Side-chain changes in a helical minibinder against a halobacterial protein

The starting design is a 64-residue, three-helix minibinder that lies against a largely helical face of a PD(D/E)XK endonuclease domain-containing protein from Halobacteria.

Target: MTFPDVTRREMRRIDERAGDENGEFAERLVAAHYGITHANDRADWYDCVHEERGTKYEVKATQVRIDGLDPDSRVEVGGRFRLWEGQTRSLLNSDAQNTAWFVFVLLDENGSPVDHRRMRPSTVWSLVRDEFGGWDESGHREMGRQQKVPIEAVF

Starting binder: QVSEEEMLAFMDYIRNSISPEDRALYKALIRAIARPLSDEAREEAQRLTDELQDRLWREWKAAR

Computed backbone of the complex, before any changes:
């Protein structure tokens, strides 16, 4: 059971609103499941917020399998979760007050939900630095350093 | 309220400066949270991590 607090009717409406955007779909699922506010584009480093407590949620989604780079091949590769140093750092101070979570959402190849879980930003920070070599994989000019982790790192 | 700088310093303390026994325990708990044998094992690992972090925080603040 992936999102037990989301009804089939809610799921259908969320799917219609998100269209083909897996990231937005996952954000709206998380918002509905926890009964919290989808922040849209108003926040630079989190996707959902609990208005009363101020708890911030950063949502990361991937698919269990995606097509490889070669369109003539039937080779599929496992999805990975992209984590950003700047986002994780920004959530660490909220984590000390129990007001921050990462939510990892796993989708099947059709974009349907498979599972989700929460992880504290301090745990994500430590996982990246201790198990995946730190924040020094390919960077991004605006987002800074990143790390991509396999599905098996968080499920 | 805890600042970003203070949390970064605490995370560096956990990584670099705690006892070898606590460091080994911390790493084992992080792995158990990330790849649990069951949902119950994940919940227990999370609880134990919270307890360890609370103790390490107190020790760090006392030593500063």
């Amino acid at each position: 059971m992936t999102f037990p607090d989301v009804t089939r009717r809610e799921m259908r409406r969320i799917d219609e609103r998100a269209g083909d955007e897996n990231g937005e779909f996952a954000e709206r699922l998380v918002a509905a499941h926890y009964g919290i506010t989808h922040a849209n584009d108003r926040a630079d480093w989190y996707d959902c917020v609990h208005e009363e407590r101020g708890t911030k949620y950063e949502v990361k989604a991937t698919q269990v399998r995606i097509d490889g780079l070669d369109p003539d091949s039937r080779v599929e590769v496992g999805g990975r979760f992209r984590l950003w140093e700047g986002q994780t750092r920004s959530l660490l101070n909220s984590d000390a007050q129990n007001t921050a979570w990462f939510v990892f959402v796993l989708l099947d190849e059709n974009g349907s939900p498979v599972d989700h879980r929460r992880m504290r930003p301090s745990t994500v920070w430590s996982l990246v630095r201790d198990e995946f070599g730190g924040w020094d994989e390919s960077g991004h000019r605006e987002m800074g350093r990143q790390q991509k982790v396999p599905i098996e790192a968080v499920f | 309220q805890v600042s970003e700088e203070e949390m970064l310093a605490f995370m560096d303390y956990i990584r670099n400066s705690i006892s070898p026994e606590d460091r080994a325990l911390y790493k084992a708990l992080i792995r158990a949270i990330a790849r649990p044998l069951s949902d119950e094992a994940r919940e227990e690992a999370q609880r134990l991590t919270d307890e360890l972090q609370d103790r390490l925080w107190r020790e760090w603040k006392a030593a500063r």

The binder's first helix rests on target Leu92 and Trp125, its second crosses target Thr123, Ser126 and Leu127, and its third reaches target Arg117 and Arg120. Below, residues numbered up to 64 are the binder's, and all higher numbers are the target's. Every structure and outcome here comes from computation, not experiment. Each design is made from the current lead, initially the starting binder.

The E4Q mutant should bind about as well as the starting design, which remains the lead. Glu4, in the first helix, lies against target Arg89 and forms a salt bridge with it. Glutamine keeps the contact without the charge, suggesting that this ion pair contributes little.

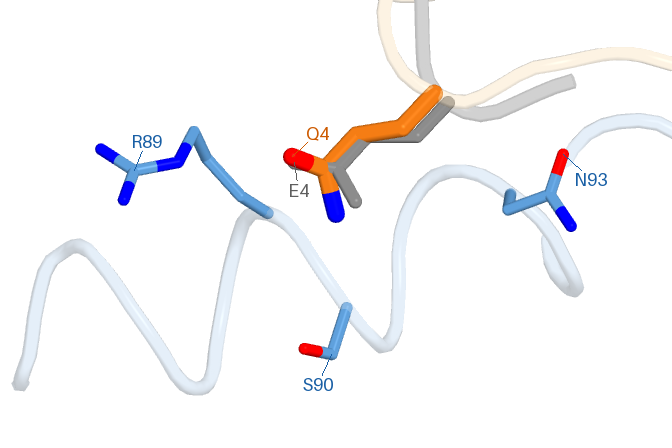
E4Q near target Arg89, Ser90 and Asn93, with the old side chain gray, the new one orange and target residues blue. These views use one predicted model apiece and draw its polar contacts as dashes; some don't hold up in repeat predictions, and the text doesn't count them.

For I33Y, the prediction is far weaker binding. Ile33, in the second helix, touches target Thr123 and hydrogen-bonds through its backbone to Arg117. Tyrosine meets Met119 instead, while binder Arg31 and Ala34 lose their packing against Glu131 and Leu127. The ring may be too large for the helix to seat properly.

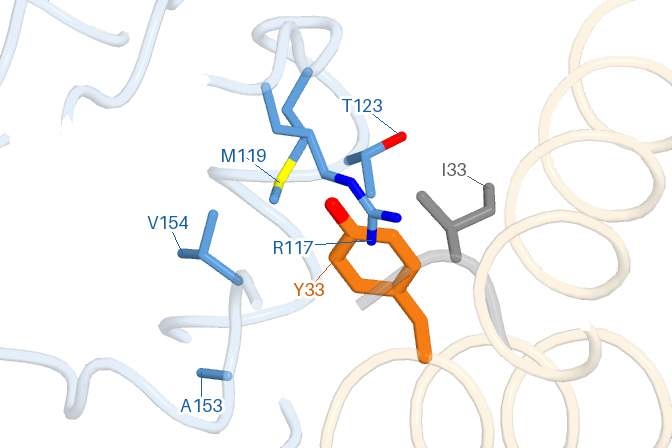
I33Y with target Arg117, Met119 and Thr123.

Modelling Q53S indicates that it hurts binding. Gln53, in the third helix, only grazes target Ser122, and serine makes no lasting contact. Reach may matter here, although so faint a contact hardly explains the loss.

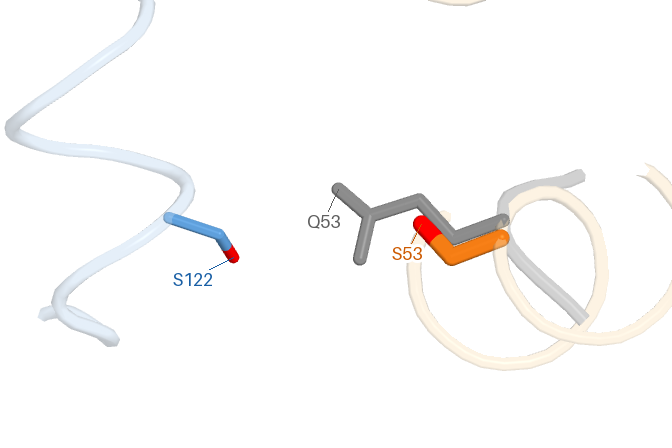
Q53S beside target Ser122.

Versus the current lead, M11I is predicted to bind far worse. Met11, in the first helix, nestles against target Ser122 and Trp125, whereas the variant cannot be placed reliably on the target. Isoleucine is also hydrophobic, but it branches near the backbone and probably cannot follow the path of a flexible methionine.

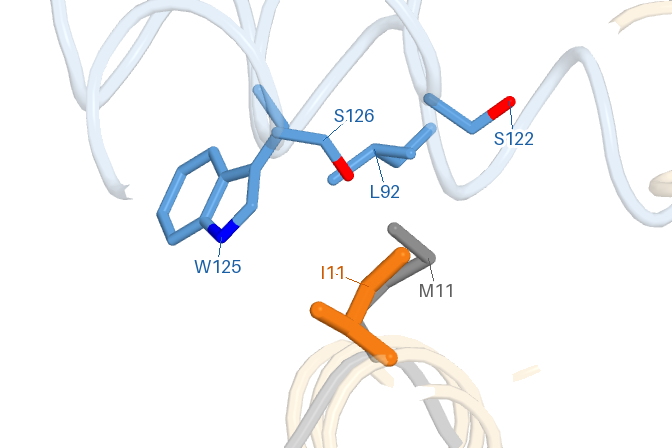
M11I with target Leu92, Ser122 and Trp125.

The D50R mutant should bind much less avidly than the current lead. Asp50, in the third helix, forms a salt bridge with target Arg120. Reversing the charge leaves no trustworthy binding arrangement, plausibly because attraction becomes repulsion.

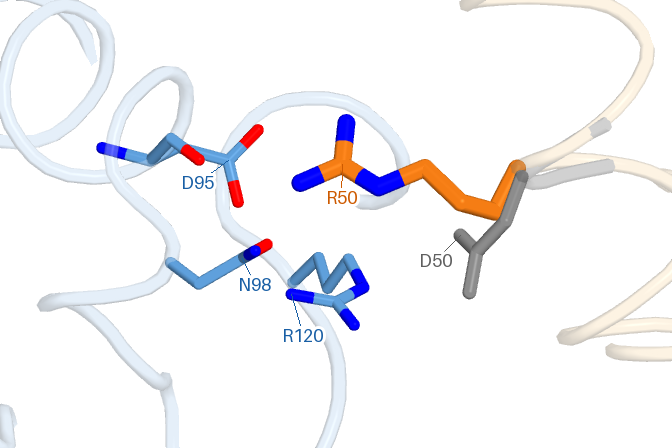
D50R laid onto the earlier design's pose, near target Asp95, Asn98 and Arg120.

With D12Y, the expected result is much poorer binding. Asp12, in the first helix, pairs with target Arg129, while the bulky, neutral tyrosine finds no consistent partner. The lost salt bridge may contribute, but its effect cannot be separated from that of adding the ring.

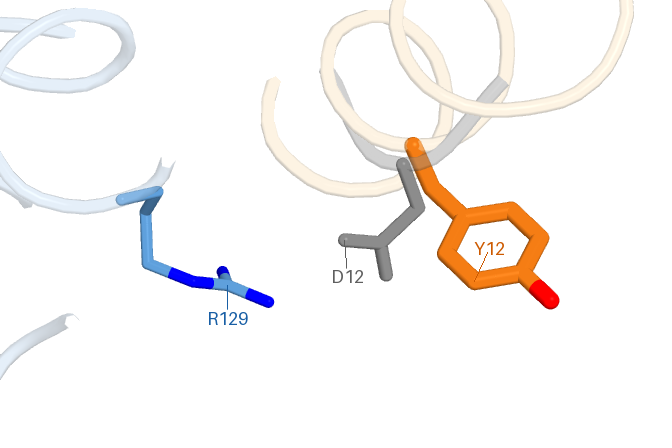
D12Y beside target Arg129.

When A34F is evaluated, it severely hurts predicted binding. Ala34, at the end of the second helix, sets its methyl group against target Leu127. With phenylalanine the binder's placement becomes uncertain, suggesting that this close approach leaves no room for a ring.

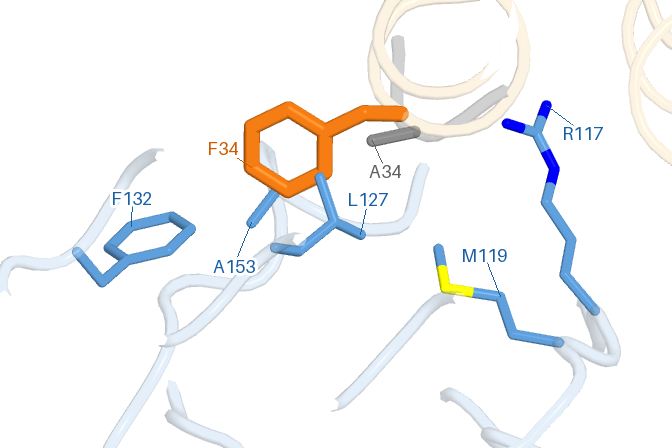
A34F among target Met119, Leu127 and Phe132.

Compared with the current lead, L8Y is expected to bind worse. Leu8, in the first helix, lies against target Arg89 and Trp125. Tyrosine hydrogen-bonds to Arg89 and Asn93 and touches Leu92, but it leaves Trp125, and binder Glu4 stops packing against Arg89. The new polar contacts apparently do not repay the lost nonpolar fit.

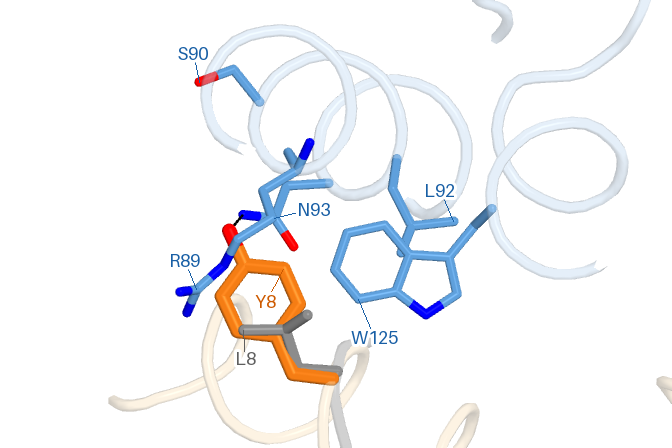
L8Y with target Arg89, Leu92, Asn93 and Trp125.

The D39R mutant should bind more avidly than the starting design, and it becomes the current lead. Asp39, early in the third helix, has no regular partner, whereas the longer, positive arginine forms a salt bridge with target Asp115. Elsewhere, binder Ile33 gains contact with Leu127 and Ala34 with Glu131 and Phe132, while Ile30 leaves Thr123 and both Asp12 and Arg23 lose their salt bridges. The benefit may reflect this resettling as well as the new charge pair.

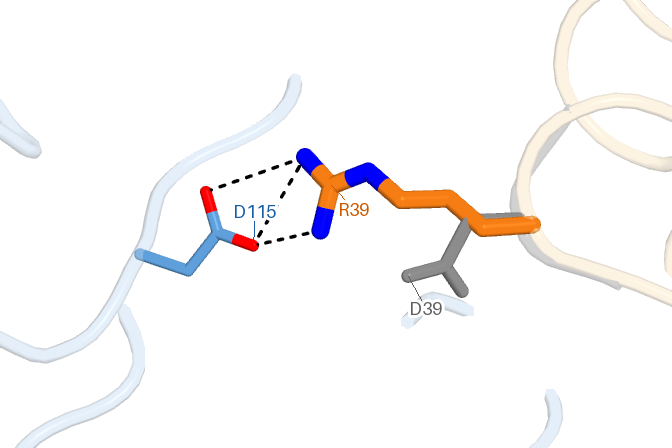
D39R beside target Asp115, with the old binder laid onto the new pose.

Adding I30F to this lead gives a prediction of far weaker binding. Ile30, in the second helix, rests on target Ser126 and Leu127. Phenylalanine also reaches Thr123 and Glu131, and some contacts form elsewhere, but binder Arg31 loses its salt bridge with Glu131 and Tyr26 its packing against Ser126. The ring seems to gain ground at its neighbors' expense.

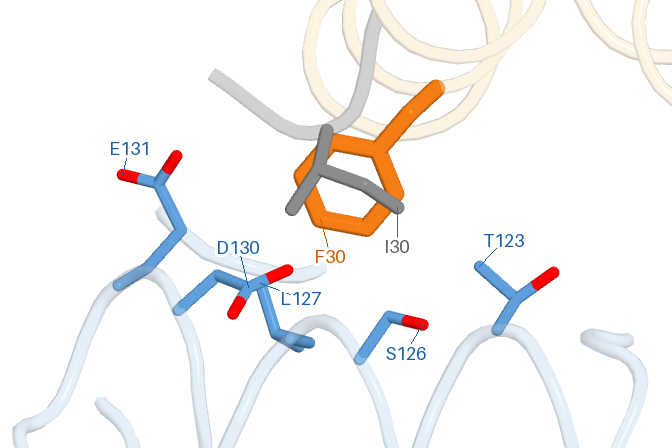
I30F with target Thr123, Ser126, Leu127 and Glu131.

Modelling Y26H indicates that it helps binding, so it joins D39R in the current lead. Tyr26, in the second helix, presses against target Ser126 and hydrogen-bonds to it, whereas histidine only brushes Ser126 and Asp130. Binder Asp12 regains its salt bridge with Arg129, Asp50 trades packing against Arg120 for a hydrogen bond to Thr123, and Gln53 shifts from Thr123 to Ser122. The smaller ring perhaps lets the other helices settle more favorably.

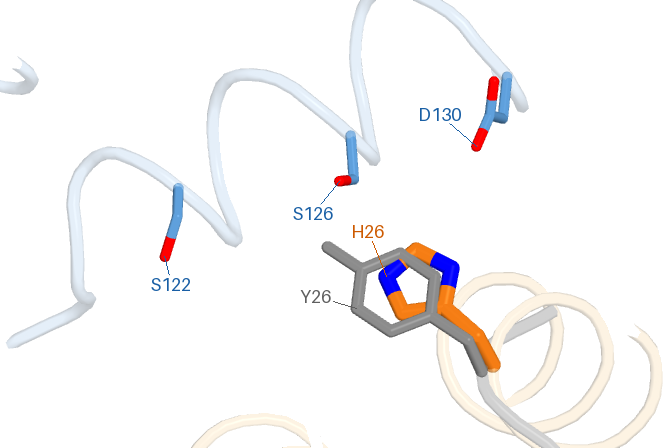
Y26H near target Ser122, Ser126 and Asp130.

Against the current lead, Q53R is predicted to bind far worse. Gln53 now hydrogen-bonds to target Ser122. Arginine keeps that bond, adds one to Asn98 and pairs with Asp95, but it brings positive charge close to Arg120, and packing shifts at binder Met11, Ile33 and Ala34. Since serine also fares poorly, the site seems to prefer a neutral side chain of glutamine's length.

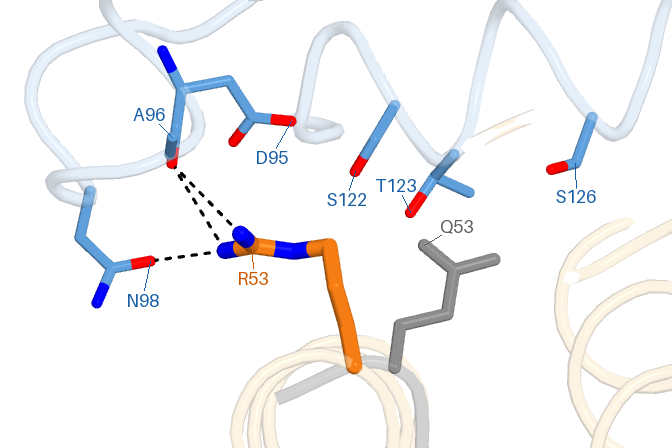
Q53R with target Asp95, Asn98 and Ser122.

The R15L mutant should bind less avidly than the current lead. Arg15, in the first helix, forms a salt bridge with target Asp130 while lying near the like-charged Arg129. Leucine leans on Arg129 without repulsion but gives up the bridge, which appears to be worth more.

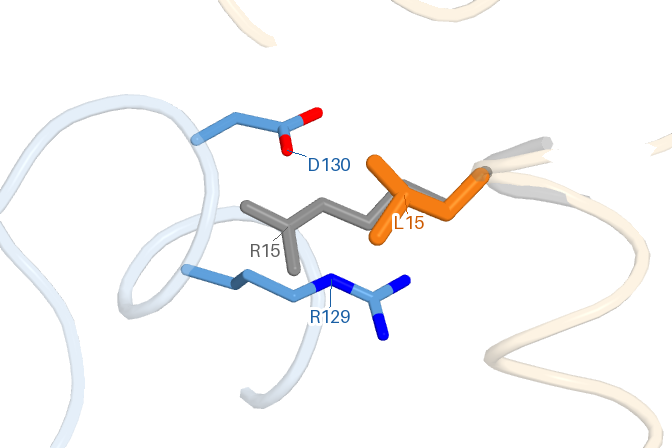
R15L beside target Arg129 and Asp130.

For V2A, predicted binding is about the same, and the lead is unchanged. Val2, in the binder's N-terminal tail, touches target Ala96. Alanine loses that contact, and binder Gln53 loses its packing against Ser122, at little apparent cost.

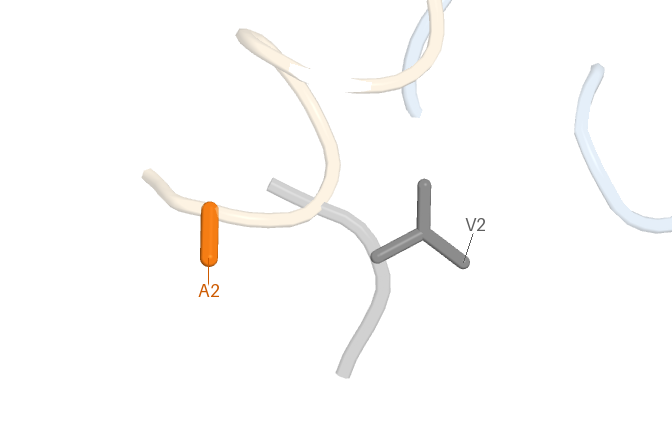
V2A with the old binder laid onto the new pose and no target residue near enough to draw.

Evaluation of R42I points to a large loss in predicted binding. Although close to target Arg117, Arg42 of the third helix lies along Ala153 and Val154 and hydrogen-bonds to the Val154 backbone. Isoleucine touches only Arg117, and binder Gln46 and Trp57 also lose contacts. Arginine's reach and polar tip probably help anchor this helix.

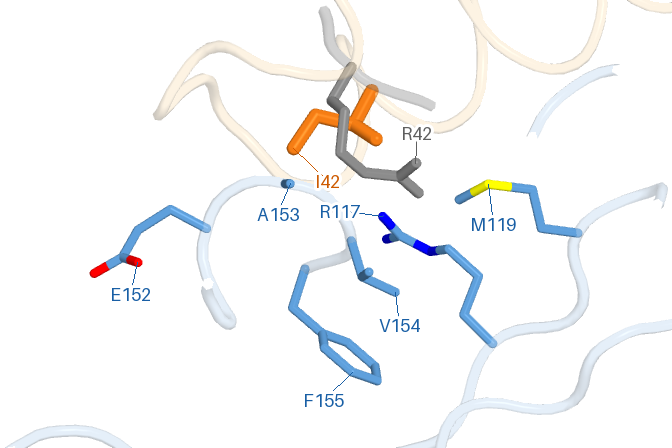
R42I with target Arg117, Ala153 and Val154.

Versus the current lead, T49S is expected to bind about equally well, and it is not carried forward. Thr49, in the third helix, skims target Thr123, while serine has no stable contact. Packing shifts a little elsewhere, but threonine's extra methyl group seems dispensable.

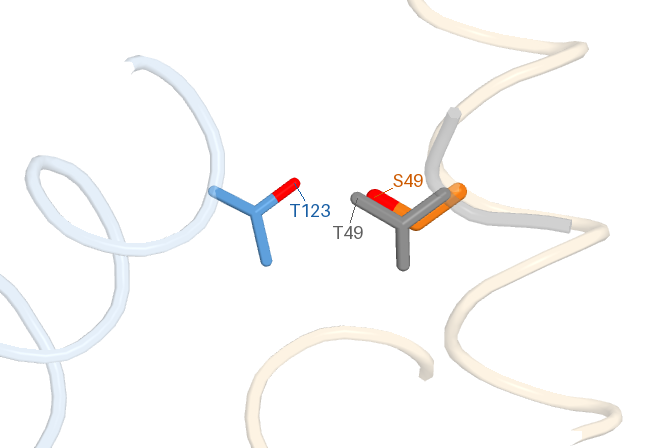
T49S beside target Thr123.

The best design overall carries D39R and Y26H. It is predicted to bind far better than the starting design, and its interface is modelled with confidence.

Final binder: QVSEEEMLAFMDYIRNSISPEDRALHKALIRAIARPLSREAREEAQRLTDELQDRLWREWKAAR

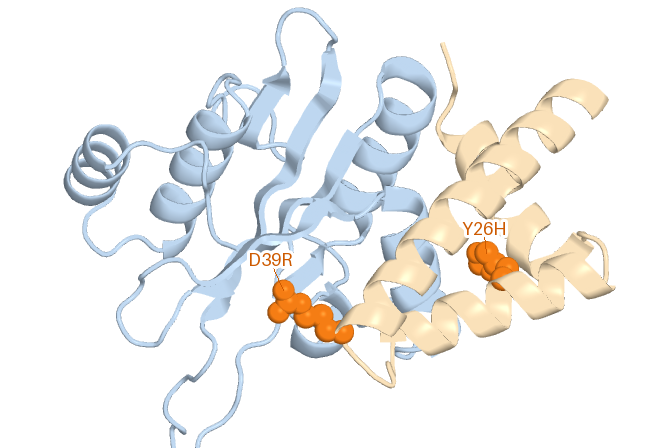
The final complex, with the target pale blue, the binder pale orange and the changed side chains, His26 and Arg39, as orange spheres.

The predictions favor a binder whose nonpolar side chains fit this target closely. Leu8 and the unbranched Met11 sit against target Trp125, Ile30 and Ile33 cover Leu127, and the small Ala34 tucks against Glu131 and Phe132. At nearby position 26, histidine is preferred to the larger tyrosine despite touching the target less.

Around this core, the favored polar residues are Asp12 for target Arg129, Arg15 for Asp130, Arg42 for the Val154 backbone, Asp50 near Thr123 and Arg120, and neutral Gln53 for Ser122. Arginine is preferred to aspartate at position 39, although in the final complex it lies against target Phe155 instead of pairing with Asp115. Positions 2, 4 and 49 tolerate conservative changes. The predictions argue against aromatic rings at positions 8, 12, 30, 33 and 34, branching near the backbone at 11, positive charge at 50 or 53, and aliphatic replacements for the arginines at 15 and 42.